Scientist: The target is an ArnR1-like winged helix-turn-helix domain-containing protein from a Nitrososphaeria archaeon: MGRRGKIEIYMDILESALDGKGATNLSYRASLSYVQFQKSLEKLLDRGLLKIDDKTKLYKTTEHGRKLLKHWKKMERILGA

The starting antibody Fv, numbered sequentially along each chain, is: VH: QVQLQQPGTELVKPGASVKLSCKASGYTFTSASYHWVKQRPGQGLEWIGHISPKYLIINYNEKFKRMATLTVDKSSSTAYMQLSSLTSEDSAVYYCARLKISDDIYEAYWGQGTSVTVSS VL: EIQMTQTTSSLSASLGDRVTISCRASQDIDGNLNWYQQKPDGTVKLLIYYTSKLHSGVPSRFSGSGSGTDYSLTISNLEQEDIATYFCQQDYSLPFTFGGGTKLEIK

The two are predicted to dock like this:
Amino acid sequence: MGRRGKIEIYMDILESALDGKGATNLSYRASLSYVQFQKSLEKLLDRGLLKIDDKTKLYKTTEHGRKLLKHWKKMERILGA
Amino acid sequence: QVQLQQPGTELVKPGASVKLSCKASGYTFTSASYHWVKQRPGQGLEWIGHISPKYLIINYNEKFKRMATLTVDKSSSTAYMQLSSLTSEDSAVYYCARLKISDDIYEAYWGQGTSVTVSS
Amino acid sequence: EIQMTQTTSSLSASLGDRVTISCRASQDIDGNLNWYQQKPDGTVKLLIYYTSKLHSGVPSRFSGSGSGTDYSLTISNLEQEDIATYFCQQDYSLPFTFGGGTKLEIK
């Protein structure tokens, strides 16, 4: 199995978090080691693509993240990836 | 120089709570995650949980979830772990550790540990 | 949760020796294996992360190898300061878990 690039990893996390997910569920669905998941998670939070509700601790893709994911999927469809 | 300061000893009575501190210096507090590890005398290491101060990302080992609470105080660069309802099984050394993982770097530095004794 | 096993709990060797400490994970951890050293005074230091990468300031006589479920730490040219207990630890999935430790003594 080939390795995903960083951008593919980010998009997988953003897609998984569209409906809100807890940390454990999100890392499992992203198919990452926890260490790599933690790195990616903080990058997405820093860039405002993902947010966390302090009370529920659920991670949810932001509007900015939804737009980026939409463009990424369109690019993949067009290029046949 | 990276340093984590922990008090050396805490003596507590059964059923009480204790709040252990881990003061960080020599780097930016919010750039890393803080982990807590238990070691009973003559035994191995058990991971309790971690807290990342920037976004307050917290995860617990299920074994400790009911008795441990992790917090941070960004203004004092201090991570805390509160242990509640202590029994003799909780007598141990409790380490805090700072993990920073960025790019191709993996850094881990440990405090000296706090020896907690729970005695009747 | 992933169990980490170090079957050798105690090991004696002479100064200058080459020793190998083994660690086995209960499932494939994709190289997400670290080695820690705990000195007799309780001081804990990271030696190796991600199977084989040396942590900053660690002497090159320490090396790590392995894949899948089987990993090892090798110490060449043992020195007096290497008296310690060595723990493997996986950071592949939560909760993070440690092996039971291997205590190294110098004859």

Colleague: Every structure and binding effect here comes from computational prediction rather than measurement.

Scientist: What does the first round, VH I57T + VL D91L, do?

Colleague: Predicted affinity falls sharply. In the starting design, VH I57 in CDR-H2 grazes target Q38, L41, E42, L45 and Y59, while VL D91 in CDR-L3 rests against target V35. The variant has no reliable pose, so its contacts can't explain the loss.

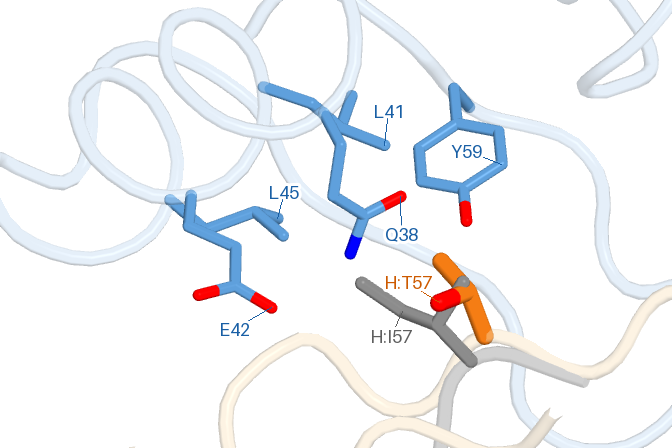
VH I57T overlaid on the earlier pose near target Q38, L41 and Y59, with the old side chain gray, the new one orange and target residues blue. Here and below, any dashes link polar atoms that lie close in one sampled model; the text goes by what most predictions agree on, which may be fewer bonds.

Scientist: And VH I57H + VH N59F + VL F96R?

Colleague: Predicted affinity falls. VH N59 hydrogen-bonds to target Y34, and VL F96 lies against it. Removing a polar partner and putting a charge beside that ring may both hurt, though the new arrangement is uncertain.

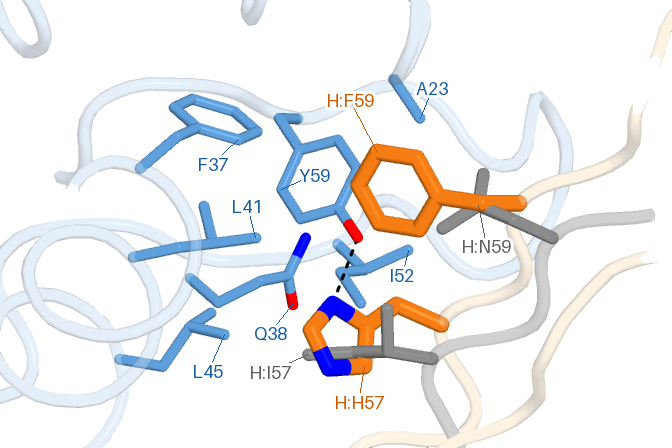
VH I57H + VH N59F near target A23, F37, Q38 and L41.

Scientist: What about VH I57Y + VL N32R + VL L94V?

Colleague: There is a large fall in predicted affinity. Bulkier side chains replace two light contacts, including VL N32's with target S33, while VL L94, which leans on target Y34, shrinks. Without a dependable pose, I can't separate their effects.

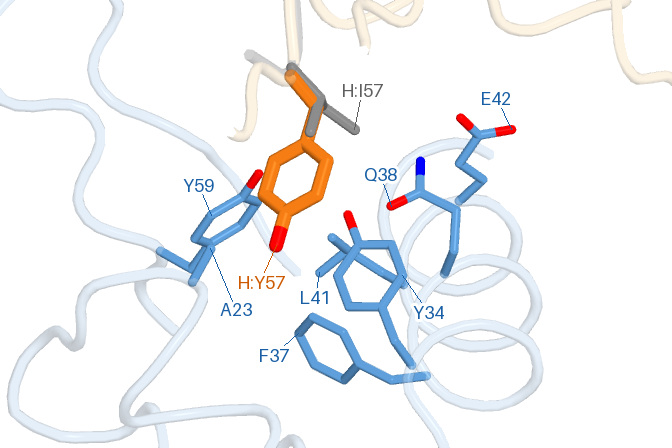
VH I57Y overlaid on the earlier pose near target A23, Y34 and Q38.

Scientist: How does VH H50F + VH I57T fare?

Colleague: Predicted affinity falls steeply. Phenylalanine cannot make VH H50's hydrogen bond to target Y34. That may matter, but the pose is unresolved and VH I57T could contribute too.

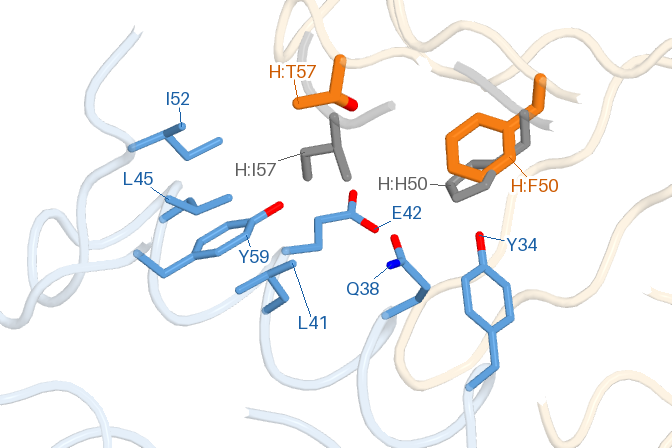
VH H50F + VH I57T beside target Y34, Q38 and L41.

Scientist: Suppose the swaps are VH N59I + VH I101W?

Colleague: They lower predicted affinity. VH position 59 gives up the amide that bonds to target Y34, and a large ring replaces the CDR-H3 isoleucine touching target V35 and K39. Crowding is possible, but no trustworthy pose shows it.

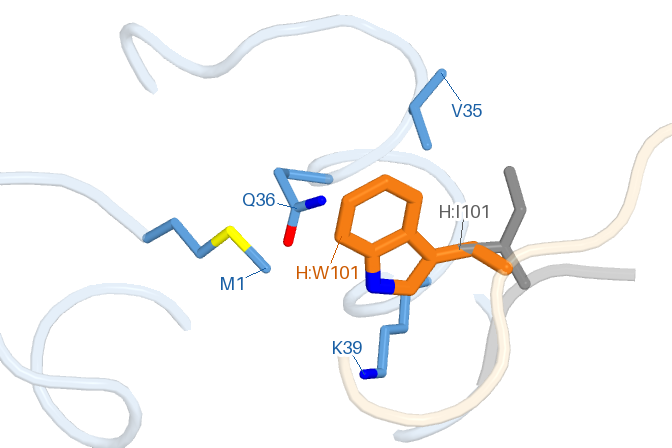
VH I101W near target V35, Q36 and K39.

Scientist: And VH I57L + VL L94P?

Colleague: Predicted affinity falls here too. One swap reshapes a glancing CDR-H2 contact, and the other restricts the CDR-L3 backbone beside target Y34. The new contacts are too uncertain to give a reason.

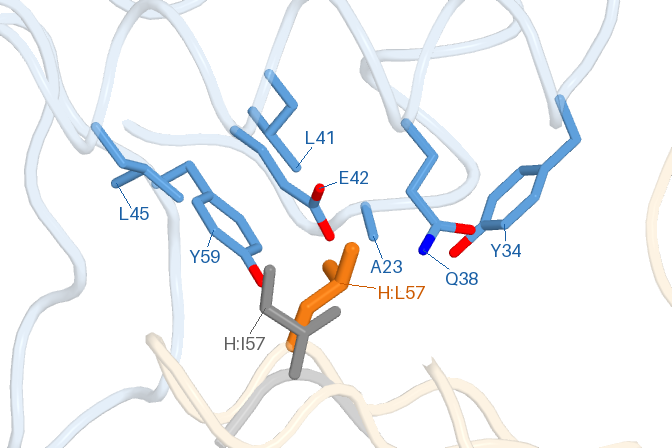
VH I57L near target Q38, L41 and L45.

Scientist: What happens with VH Y55L + VH I101F + VL Y92L?

Colleague: Predicted affinity holds about level, so the start remains the incumbent. The pose moves, however. VH Y55 sits against target L45 and hydrogen-bonds to D46, whereas leucine settles among target Q38, L41 and E42, its backbone bonding to target Y59. VH K54 gains a salt bridge to target E42, and VH L56 meets target I52. VH F101 adds target Q36 to that position's contacts, and VL L92 keeps the tyrosine's.

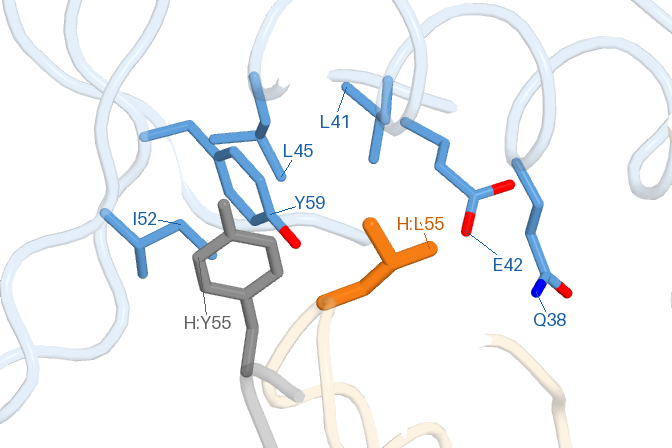
VH Y55L near target Q38, L41 and Y59, with the old binder overlaid on the new pose.

Scientist: And VH L56S + VH N59D + VH I101M?

Colleague: Predicted affinity falls. Serine shortens VH L56, which only brushes target K57, aspartate adds a charge where VH N59 bonds to target Y34, and flexible methionine replaces the isoleucine against target V35 and K39. The pose is too doubtful to show which matters.

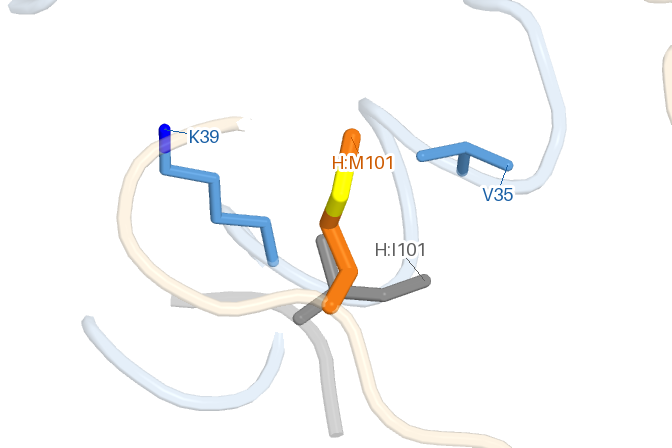
VH I101M beside target V35 and K39.

Scientist: How about VH K54R + VH Y55L + VH I101L?

Colleague: Predicted affinity rises, making this the incumbent. Where VH K54 forms a salt bridge with target D46, arginine spans both E42 and D46. The pose shifts, with VH L55 against target L41 and its backbone bonded to Y59. VH L101 adds target Q38 to V35 and K39.

Elsewhere, VH L56 meets target K57, VH I57 meets target A23 and VL D30 pairs with target R3, although VH N59 loses its bond to target Y34. Arginine's broad charged group plausibly suits the two acids, but no variant isolates it.

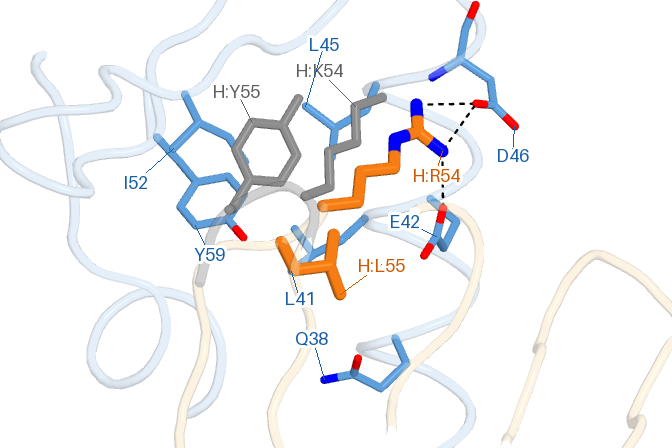
VH K54R + VH Y55L near target L41, E42 and D46, with the old binder overlaid on the new pose.

Scientist: What does VH R54H + VL N32S + VL D91F do?

Colleague: Predicted affinity falls a long way, and no convincing pose emerges. Histidine is shorter and mostly neutral, so it probably cannot bridge target E42 and D46. VL F91 also adds bulk where aspartate meets target V35.

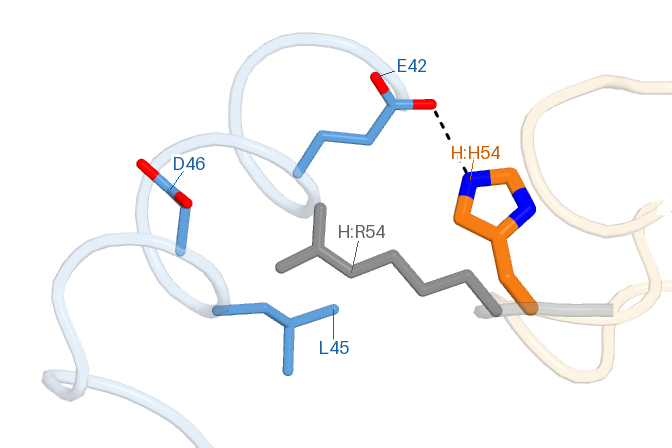
VH R54H beside target E42, L45 and D46.

Scientist: And VL Y92I + VL F96L?

Colleague: That brings a fall in predicted affinity, which the contacts don't explain. VL I92 still touches target S33 and shares a backbone hydrogen bond with Y34, and VL L96 still meets that tyrosine. Perhaps leucine covers its ring less well than phenylalanine does.

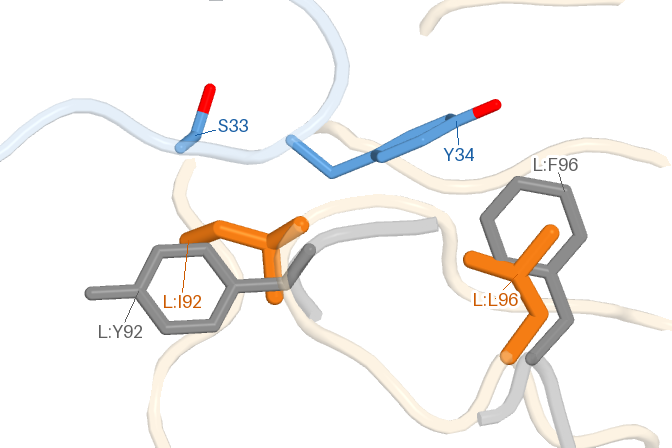
VL Y92I + VL F96L beside target S33 and Y34.

Scientist: What comes of VH K100E + VL N32S + VL Y92L?

Colleague: Predicted affinity rises, and all three swaps carry forward. VH K100 has no lasting target contact, while glutamate bonds through its backbone to target K39. Reversing the charge near that lysine may help. VL S32 only skims target S33, and VL L92 preserves the contacts with target S33 and Y34.

VH S52 now hydrogen-bonds to target Q38 and VH N59 regains target Y34, while VH H50 stops leaning on that ring and VH L101 leaves target V35 and K39. The credit belongs to the set.

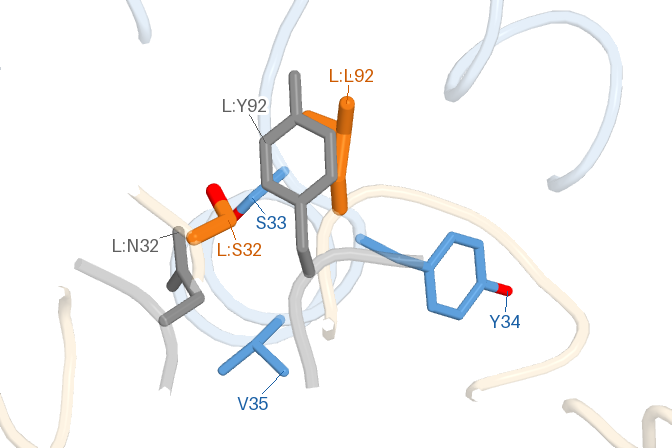
VL N32S + VL Y92L near target S33, Y34 and V35.

Scientist: How does VH L55T + VH L56D + VL D30A compare?

Colleague: Predicted affinity falls heavily. VH position 55 trades target Q38, L41, E42 and Y59 for L45 alone. VH L56 lies against target I52, D54 and K57, but aspartate finds no stable partner, and VL A30 cannot keep the salt bridge to target R3. Small polar residues seem poorly suited to replacing those leucines, though the lost bridge may contribute.

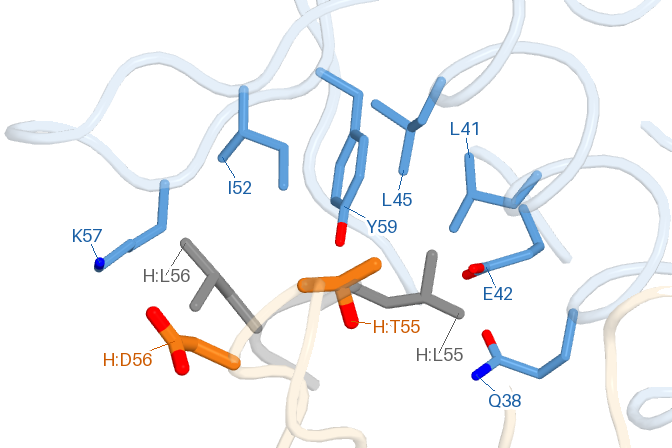
VH L55T + VH L56D near target L41, L45, I52 and K57.

Scientist: And VH A108E + VL L94P?

Colleague: Predicted affinity rises, giving a new incumbent, though the contacts don't show why. VH position 108 has no persistent target contact either way, and VL P94 meets target Y34 as leucine does. CDR-L3 even loses some packing against target S33 and V35. Proline might steady the loop, but it also appears in the losing pair with VH I57L, so any benefit may depend on context.

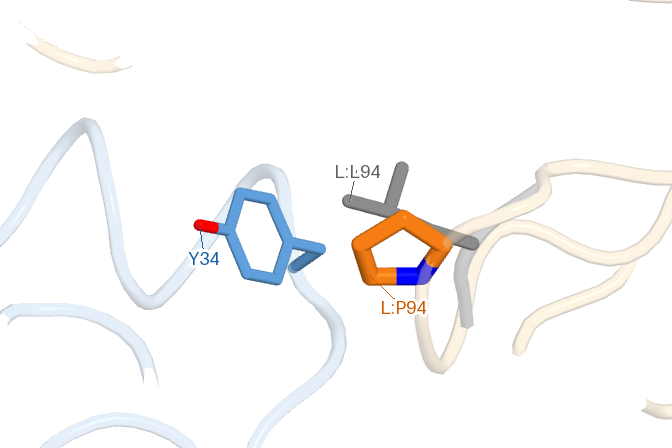
VL L94P beside target Y34.

Scientist: What about VH L55M + VH L101D + VL L92I?

Colleague: The fall in predicted affinity is large, and the pose is uncertain. VH L101 rests against target Q38 and E42, so aspartate there could be repelled by the glutamate. The other swaps might disturb the fit at target L41 or the backbone bond to target Y34.

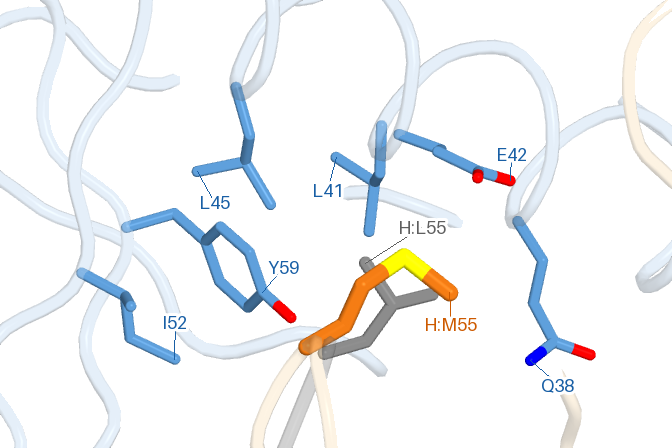
VH L55M near target Q38, L41 and E42.

Scientist: And VH L55Y + VH D103H + VL L92R?

Colleague: Predicted affinity falls sharply. The pose shifts as VH Y55 returns to target L45 and D46, with VH L56 losing target I52 and VH I57 losing target A23. VL R92 bonds to the backbone of target L32 instead of Y34, while VH H103 retains the backbone bond to target K39. Either rearranged loop could be responsible.

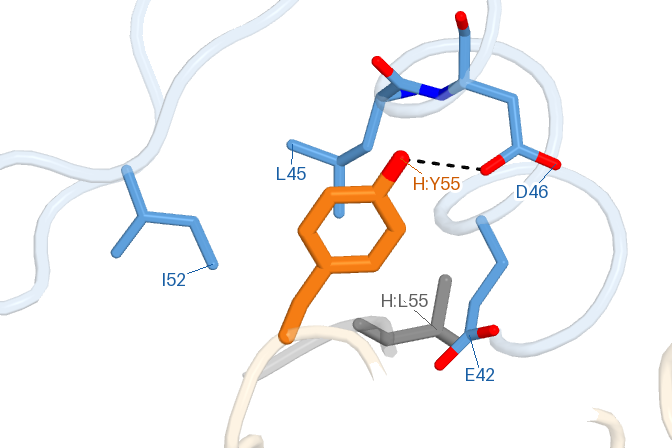
VH L55Y near target E42, L45 and D46, with the old binder overlaid on the new pose.

Scientist: Which design comes out best overall?

Colleague: The incumbent carrying VH K54R + Y55L + K100E + I101L + A108E and VL N32S + Y92L + L94P, with predicted affinity far above the start: VH: QVQLQQPGTELVKPGASVKLSCKASGYTFTSASYHWVKQRPGQGLEWIGHISPRLLIINYNEKFKRMATLTVDKSSSTAYMQLSSLTSEDSAVYYCARLELSDDIYEEYWGQGTSVTVSS VL: EIQMTQTTSSLSASLGDRVTISCRASQDIDGSLNWYQQKPDGTVKLLIYYTSKLHSGVPSRFSGSGSGTDYSLTISNLEQEDIATYFCQQDLSPPFTFGGGTKLEIK

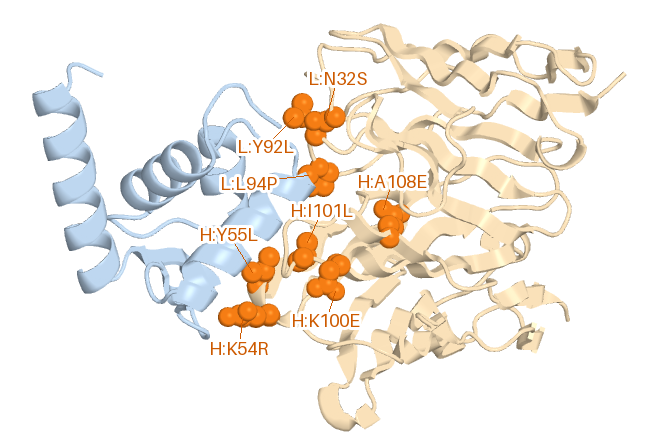
The whole final complex, target pale blue and binder pale orange, with side chains that differ from the start as orange spheres.

Scientist: So what does this target want from a binder?

Colleague: In CDR-H2, the predictions favor arginine at VH 54 for target E42 and D46, followed by aliphatic residues: VH L55 against target L41, VH L56 against target I52 and VH I57 against target A23. Small polar VH S52 and N59 bond to target Q38 and Y34.

In CDR-H3, they favor hydrophobic VH L99 and Y106 on target V35, leucine at VH 101, backbone bonds to target K39 and acidic VH D104 opposite target K6. CDR-L3 holds target Y34 with the backbone at VL 91 and 92 and the rings of VL P94 and F96.

They disfavor histidine at VH 54, threonine or a restored tyrosine at VH 55, aspartate at VH 56 or 101, and replacing VH I57, VH N59, VL D91 or VL F96. Since the swaps come in groups, each preference remains an inference.